Client: My target is an ATP-binding protein. The site mixes small hydrophobic patches and exposed backbone with charges of both signs, so a binder has to bury surface without stranding polar groups.

The target is: MATSSHHPRPRLANSPFQPHQEPDVEHFELNDRVSHDSYGVGKVIGVDASGLTVDFSSKTVRITTPFRKMTKI

The starting nanobody is: QVQLVESGGGLVQAGGSLRLSCAASGFIFSLNVAAWYRQAPGKEREWVAAISSDGRRTRYADSVKGRFTISRDNAKNTVYLQMNSLKPEDTAVYYCNVFEEENRGSWRFYWGQGTQVTVSA

Here is the predicted structure of the unmutated complex.
């Protein structure tokens, strides 16, 4: 039986598909050297399921959505 | 010991251009990421541009994109910032910065003393 029709399902299948499942922390690993459009050059010092912790010289910043404003350098 | 010495600052009219240089001396340059930061009176220091060690990758803050160009000459241990179409809001002390990695899990930042850029309306 398919799921009930009154549910927001449609589509399912990926039923518990939620925004912010892992993809926002792509391609960055511990010890990566990075450049952030707001904070400058830094070093990744922590990685977990929800984001990164980065040392940017004068401060350490928690980055939860680093996809377009940060790159490896 | 690494030393970074900025030069090229000065007073310029809005719409003008300046070219900043940062000469590095000491032990290590060609393997490091270099950057420019600036600090206006009463504001926090902000990042302006960065360039990879081989010069092939560059990044810019939105406020300067299209107007400023960072470059480097590793044979001369020098980083440049070409600043065009200058605006009064670009007035700041500009600092050269080098990110050095010594070994696994060990890194440090070096800073110059800064060079003043003043853009008059």
């Amino acid at each position: 039986m398919a799921t009930s029709s009154h549910h927001p399902r449609p589509r399912l299948a990926n039923s518990p598909f939620q925004p912010h499942q892992e993809p926002d922390v792509e391609h960055f690993e511990l010890n990566d050297r990075v450049s952030h459009d707001s904070y400058g050059v830094g070093k990744v010092i922590g990685v977990d399921a929800s984001g990164l912790t980065v040392d940017f010289s004068s401060k350490t910043v928690r980055i939860t959505t680093p996809f377009r404003k940060m790159t490896k350098i | 010991q690494v030393q970074l010495v900025e030069s090229g600052g000065g007073l310029v009219q809005a719409g003008g251009s300046l070219r900043l240089s940062c000469a590095a001396s000491g032990f290590i340059f060609s393997l490091n990421v270099a950057a420019w930061y600036r600090q206006a009176p009463g504001k926090e220091r902000e990042w302006v541009a960065a360039i990879s060690s081989d010069g092939r990758r560059t990044r810019y803050a939105d406020s300067v994109k299209g107007r400023f160009t960072i470059s480097r000459d590793n044979a001369k241990n020098t980083v440049y910032l070409q600043m065009n179409s200058l605006k009064p809001e670009d007035t700041a002390v500009y600092y050269c910065n080098v990110f050095e990695e010594e070994n696994r899990g060990s890194w440090r930042f070096y800073w110059g003393q800064g060079t003043q850029v003043t853009v008059s309306a």

Consultant: Every structure here, like every gain, loss or unchanged result, is computed rather than measured. Numbering runs sequentially along each chain, without an antibody scheme. Each variant is compared with the working design, the best so far, which initially is your starting nanobody.

Client: What happens if the binder swaps glutamate 101 to arginine and phenylalanine 109 to tryptophan?

Consultant: It underperforms badly in silico. Within CDR3, Glu101 forms salt bridges with target Arg33 and Lys43, while Phe109 rests against target Gly42, Phe56 and Ser57. The variant has no reliable binding geometry. Charge repulsion and crowding are both plausible causes.

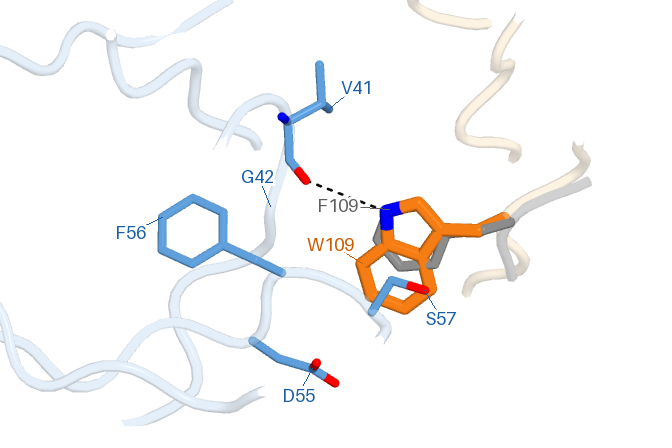
Phenylalanine 109 to tryptophan near target Phe56 and Ser57, with the old side chain gray, the new orange and target residues blue. The close-ups each come from a single predicted structure, whose polar contacts are dashed; some don't hold up in repeat predictions, and the text doesn't count them.

Client: And arginine 59 to aspartate with phenylalanine 109 to leucine?

Consultant: The predicted effect is strongly negative. Arg59, in CDR2, pairs with target Asp37 and lies against target Thr71. The new contacts are uncertain, but aspartate would presumably set acid against acid, while leucine removes an aromatic face.

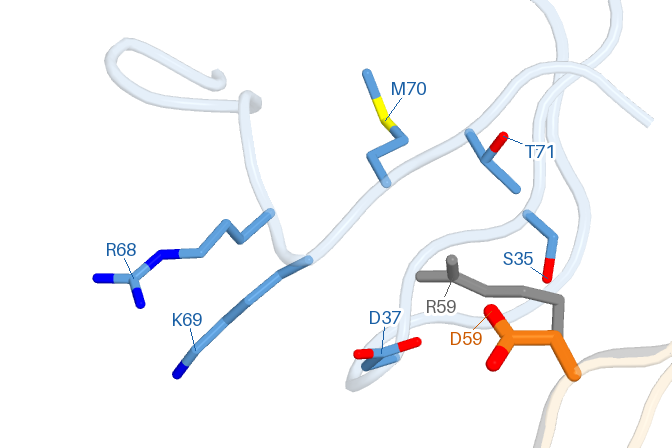
Arginine 59 to aspartate, overlaid on the earlier pose, near target Asp37 and Thr71.

Client: Suppose phenylalanine 109 to leucine comes with leucine 31 to isoleucine?

Consultant: That is a far poorer predicted binder, with no dependable placement. Leu31, in CDR1, only grazes target Arg33, so suspicion falls on the lost ring, although neither swap is isolated.

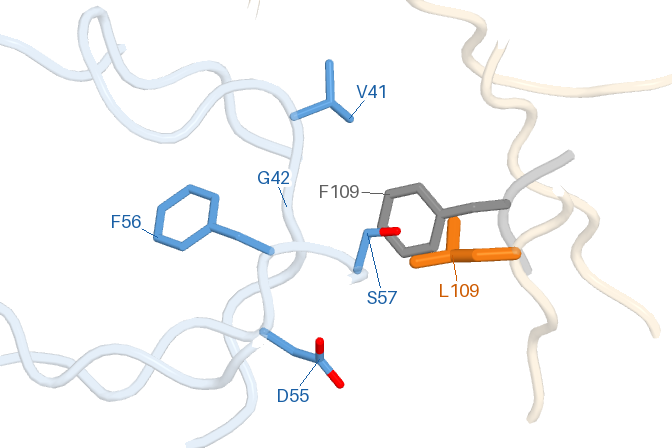
Phenylalanine 109 to leucine beside target Gly42, Phe56 and Ser57.

Client: What about alanine 50 to leucine and phenylalanine 99 to threonine?

Consultant: They are predicted to be very damaging. Ala50, in CDR2, just reaches target Ser35, Val41 and Ile73; Phe99, in CDR3, covers target Arg33, Val41, Gly42 and Lys43. Without a trustworthy complex, I can only infer that leucine crowds or threonine leaves a hollow.

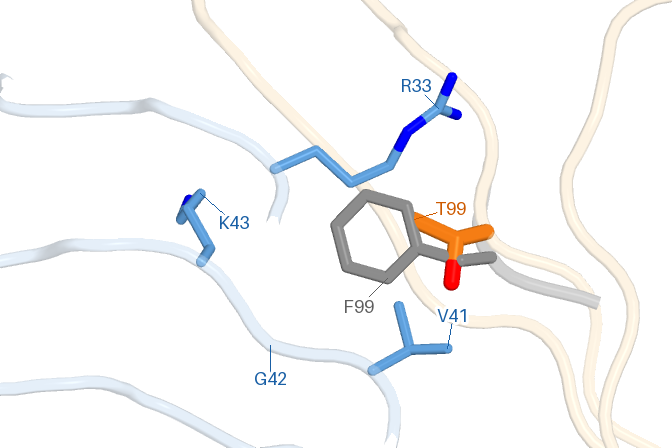
Phenylalanine 99 to threonine beside target Arg33, Val41 and Lys43.

Client: How do serine 52 to threonine, arginine 59 to lysine and phenylalanine 109 to tyrosine fare?

Consultant: The variant is predicted to bind much worse, and its position is unresolved. Ser52, in CDR2, merely brushes target Ile73. These swaps are conservative, but lysine may pair less well with target Asp37, or tyrosine's hydroxyl may lack room.

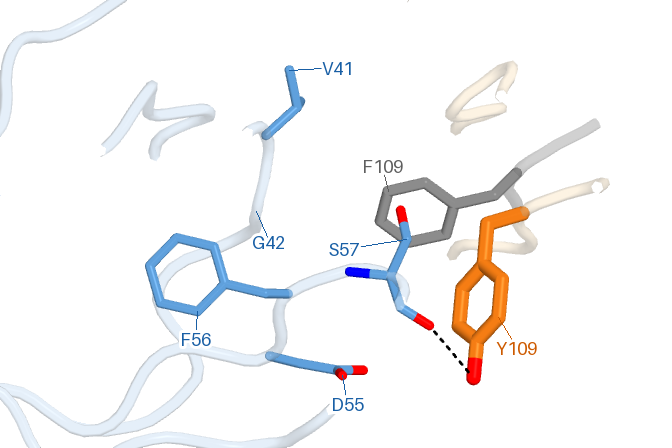
Phenylalanine 109 to tyrosine near target Asp55, Phe56 and Ser57.

Client: Serine 52 to arginine with glutamate 101 to tyrosine?

Consultant: This underperforms heavily in silico, leaving no credible pose. Tyrosine cannot replace the salt bridges to target Arg33 and Lys43, and arginine may be too bulky beside target Ile73. Either could be responsible.

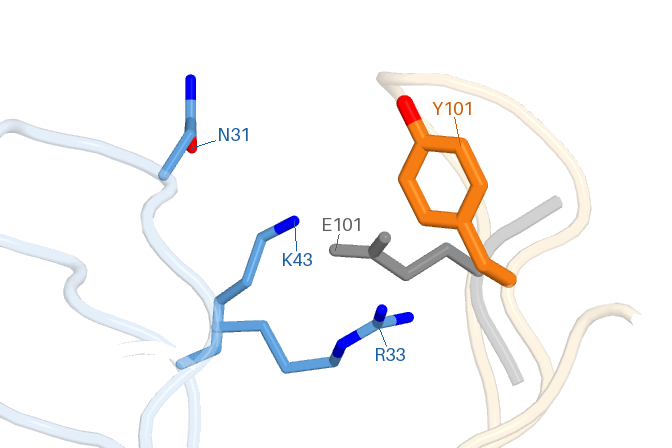
Glutamate 101 to tyrosine, overlaid on the earlier pose, near target Arg33 and Lys43.

Client: What if alanine 50 to leucine accompanies phenylalanine 99 to tryptophan?

Consultant: Predicted binding is far worse, and the new contacts cannot be trusted. Tryptophan may overfill the space above target Val41, but Leu50 also appears in the threonine variant and could explain both results.

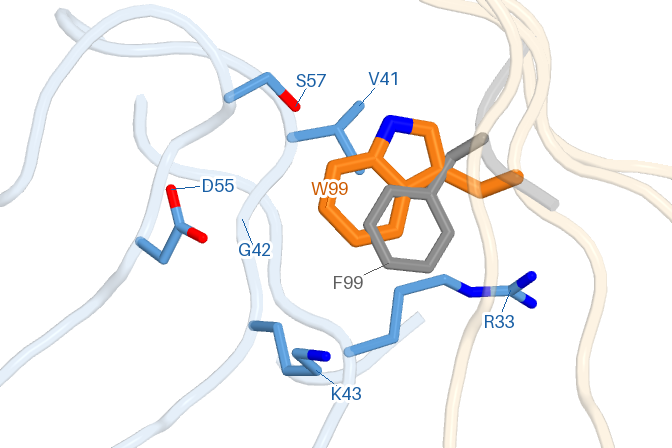
Phenylalanine 99 to tryptophan beside target Arg33, Val41 and Lys43.

Client: And phenylalanine 99 to asparagine plus phenylalanine 109 to methionine?

Consultant: The predicted effect is sharply negative. Both rings flanking target Gly42 disappear, and no convincing complex emerges. A polar amide and a flexible chain probably cover this surface poorly.

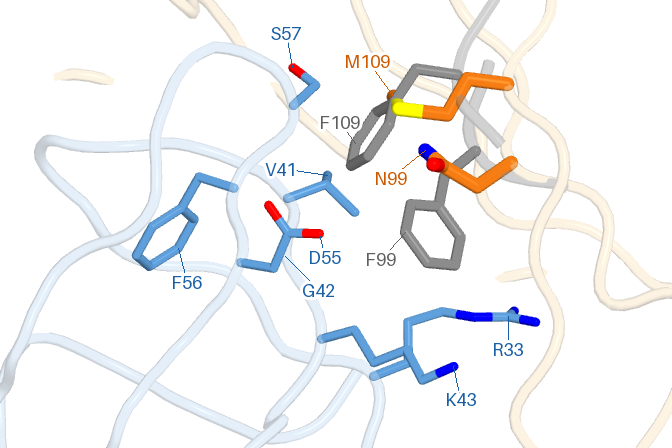
Phenylalanine 109 to methionine and phenylalanine 99 to asparagine around target Val41, Gly42 and Phe56.

Client: What about glycine 105 to threonine and serine 106 to asparagine?

Consultant: This variant outperforms the start in silico and becomes the working design. Neither CDR3 position holds a steady contact beforehand; afterwards, Thr105 grazes target Asn31 and Asn106 stays free. Nearby, binder Arg104 gains a hydrogen bond to the target's Leu30 backbone and packing against its Asn31. Binder Ser52 settles against target Ile73, while binder Trp107 loses its hydrogen bond to target Asp55. The benefit may come from reshaping the loop.

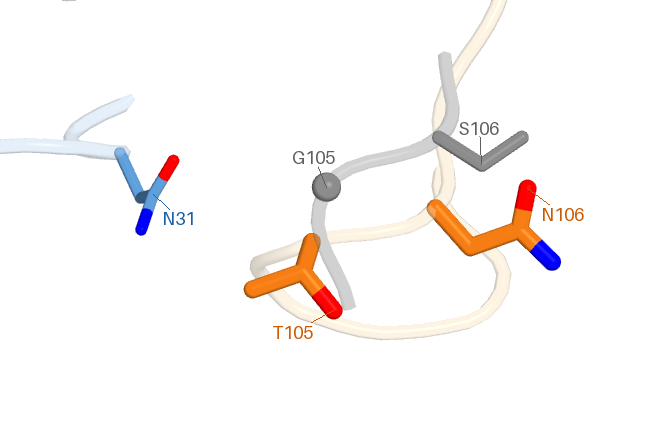
Glycine 105 to threonine and serine 106 to asparagine near target Asn31.

Client: How about valine 33 to asparagine, phenylalanine 99 to glycine and phenylalanine 109 to asparagine?

Consultant: Together they are predicted to be severely damaging. Val33, in CDR1, nestles against target Arg33, Val41 and Ile73, and both rings now touch that Val41 too. The variant cannot be placed reliably, probably because so much hydrophobic surface is gone.

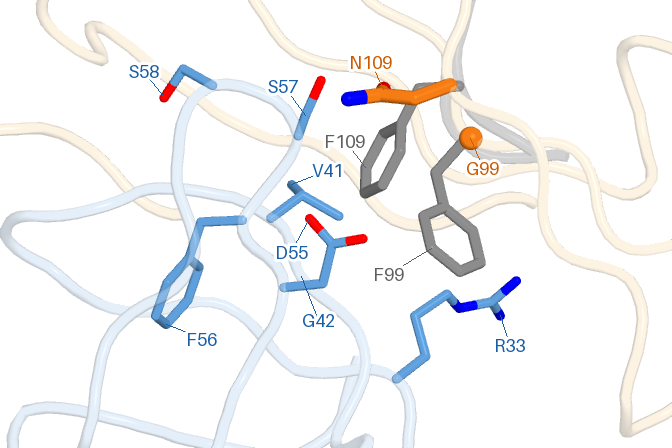
Phenylalanine 109 to asparagine and phenylalanine 99 to glycine, overlaid on the earlier pose, near target Val41 and Phe56.

Client: Valine 33 to isoleucine with threonine 105 to glycine?

Consultant: It is a poorer predicted binder. Ile33 keeps valine's partners, and Gly105 skims target His7, Pro8 and Arg9. Binder Trp107 regains its bond to target Asp55 and Arg59 meets target Ser35, but Arg104 loses its bond to target Leu30 and a salt bridge with target Asp32. That suggests Thr105 helps position Arg104, though isoleucine may carry its own cost.

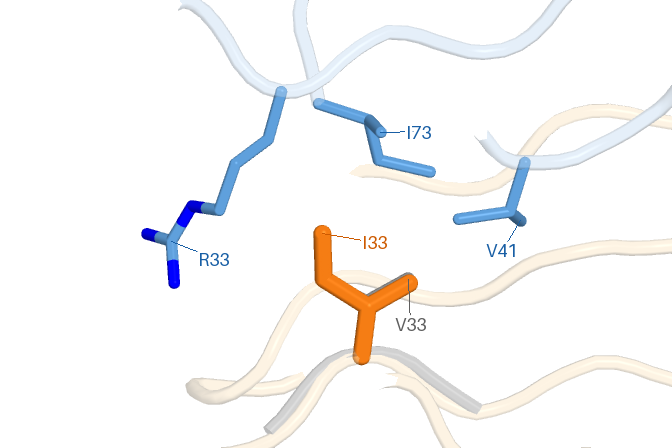
Valine 33 to isoleucine near target Arg33, Val41 and Ile73, with the old binder overlaid on the new pose.

Client: What of arginine 57 to aspartate, arginine 59 to lysine and tryptophan 107 to leucine?

Consultant: The combination greatly underperforms in silico. In the working design, Arg57 hydrogen-bonds to the target's Thr71 and Lys72 backbone, Arg59 engages its Asp37 and Lys69 backbone, and Trp107 covers its Lys43, Ile45 and Asp55. Smaller replacements may lose that reach, but their arrangement is uncertain.

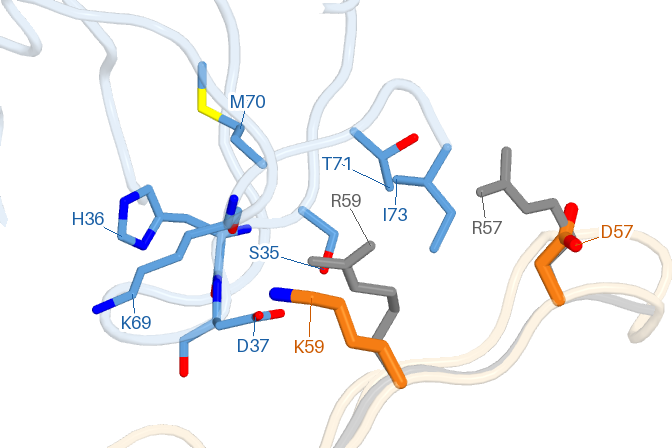
Arginine 59 to lysine and arginine 57 to aspartate, overlaid on the earlier pose, near target Asp37 and Thr71.

Client: And serine 53 to proline with phenylalanine 99 to leucine?

Consultant: The pair is predicted to be advantageous, and both swaps carry forward. Pro53, in CDR2, leans on target Arg33, where serine has no steady contact. Leu99 retains the ring's partners, target Arg33, Val41 and Lys43, so aromaticity seems dispensable here. Framework Tyr37 gains contact with target Gly40, while binder Ser52, Arg59 and Glu101 shed some interactions. Neither swap can take sole credit.

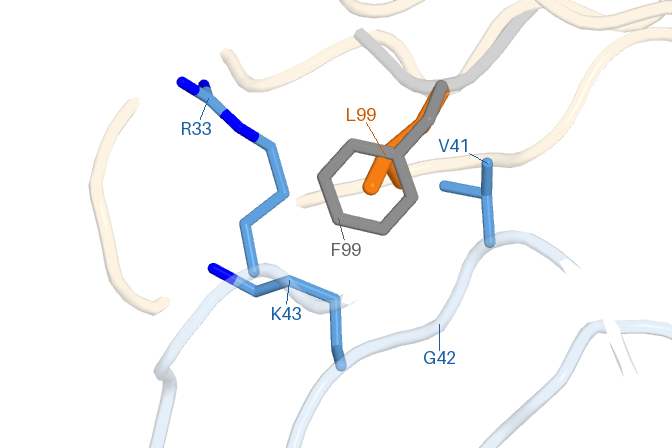
Phenylalanine 99 to leucine beside target Arg33, Val41 and Lys43.

Client: What follows from leucine 99 to valine and phenylalanine 109 to proline?

Consultant: A much poorer predicted binder, without a settled pose. Valine may fall short of target Arg33 and Lys43, while proline removes the ring from target Phe56 and could distort the binder's backbone.

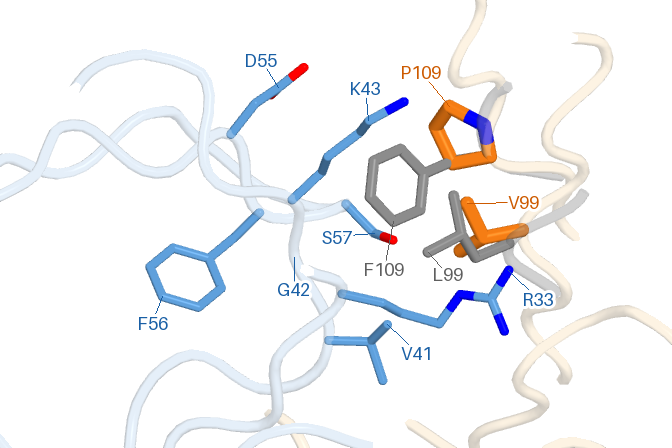
Phenylalanine 109 to proline and leucine 99 to valine near target Arg33, Val41 and Phe56.

Client: Arginine 104 to lysine and tryptophan 107 to glutamate?

Consultant: The predicted effect is negative. Arg104 engages target Leu30, Asn31, Asp32 and Lys43, and Trp107 lies across target Lys43 and Ile45; neither replacement holds a steady contact. Framework Trp111 also loses a hydrogen bond to target Ser57. Complementary charge alone appears insufficient.

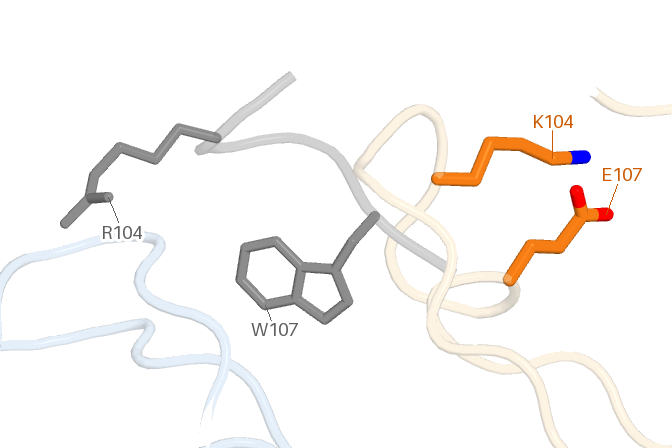
Arginine 104 to lysine and tryptophan 107 to glutamate, with the old binder overlaid on the new pose.

Client: How do alanine 50 to glycine and phenylalanine 109 to aspartate fare?

Consultant: That variant is predicted to bind far worse. Gly50 only brushes target Ile73. Asp109 hydrogen-bonds to target Ser57 but gives up the ring's packing against target Val41 and Phe56. New contacts elsewhere, including binder Trp47 against target Tyr39, apparently cannot compensate.

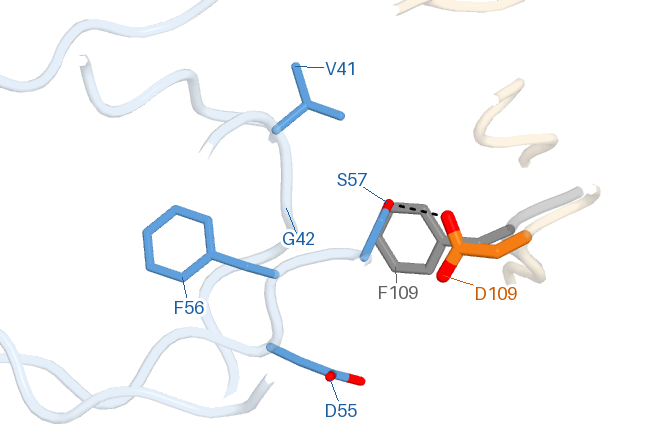
Phenylalanine 109 to aspartate beside target Val41, Phe56 and Ser57.

Client: What about leucine 31 to asparagine, asparagine 103 to threonine and tryptophan 107 to tyrosine?

Consultant: This outperforms the working design in silico and replaces it. Binder Asn31 turns a glancing contact with target Arg33 into a hydrogen bond. Tyr107 keeps target Lys43, leaves Ile45 and hydrogen-bonds to Asp55. Position 103 has no steady contact either way. The new bonds plausibly outweigh lost packing, including that of Leu99 with target Lys43 and Phe109 with target Val41, but the swaps are not separated.

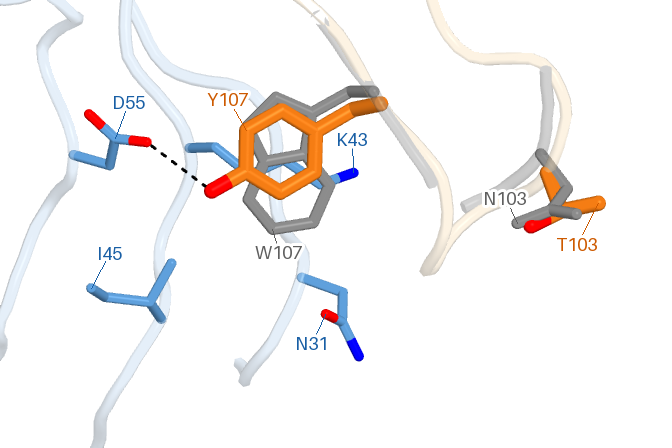
Tryptophan 107 to tyrosine and asparagine 103 to threonine near target Asn31, Lys43, Ile45 and Asp55.

Client: Which design is best overall?

Consultant: That one, a far better predicted binder than the start, with a confidently modelled interface. It carries Asn31, Pro53, Leu99, Thr103, Thr105, Asn106 and Tyr107.

Its sequence is: QVQLVESGGGLVQAGGSLRLSCAASGFIFSNNVAAWYRQAPGKEREWVAAISPDGRRTRYADSVKGRFTISRDNAKNTVYLQMNSLKPEDTAVYYCNVLEEETRTNYRFYWGQGTQVTVSA

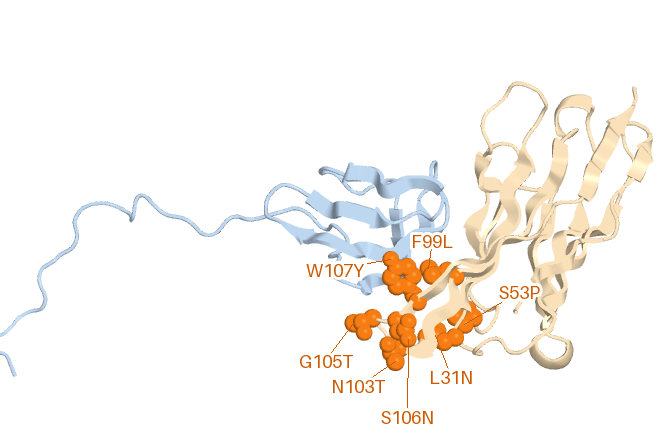
The final complex, with the target pale blue, the binder pale orange and side chains that differ from the start as orange spheres.

Client: So what does this target want from a binder?

Consultant: The predictions favor a hydrophobic centre: binder Val33 and Leu99 over target Arg33 and Val41, and Phe109 against target Asp55, Phe56 and Ser57. Framework aromatics extend it, with Tyr37 and Trp47 at target Gly40 and Trp111 at target Ser57.

Around that, they favor matched polar groups: an acid at 101 for target Arg33 and Lys43, and arginines at 57, 59 and 104 for the target's Lys72 backbone, Asp37 and Asp32 respectively. Binder Asn31 and Tyr107 add hydrogen bonds, Pro53 adds packing, and Thr105 may organize CDR3.

They argue against bulk at 50, stripping hydrophobic surface from the centre, and disturbing the salt bridges, even with lysine for arginine. Every variant replacing Phe109 is predicted to bind far worse. Those swaps always come with others, so the evidence is indirect, but it consistently favors keeping that phenylalanine.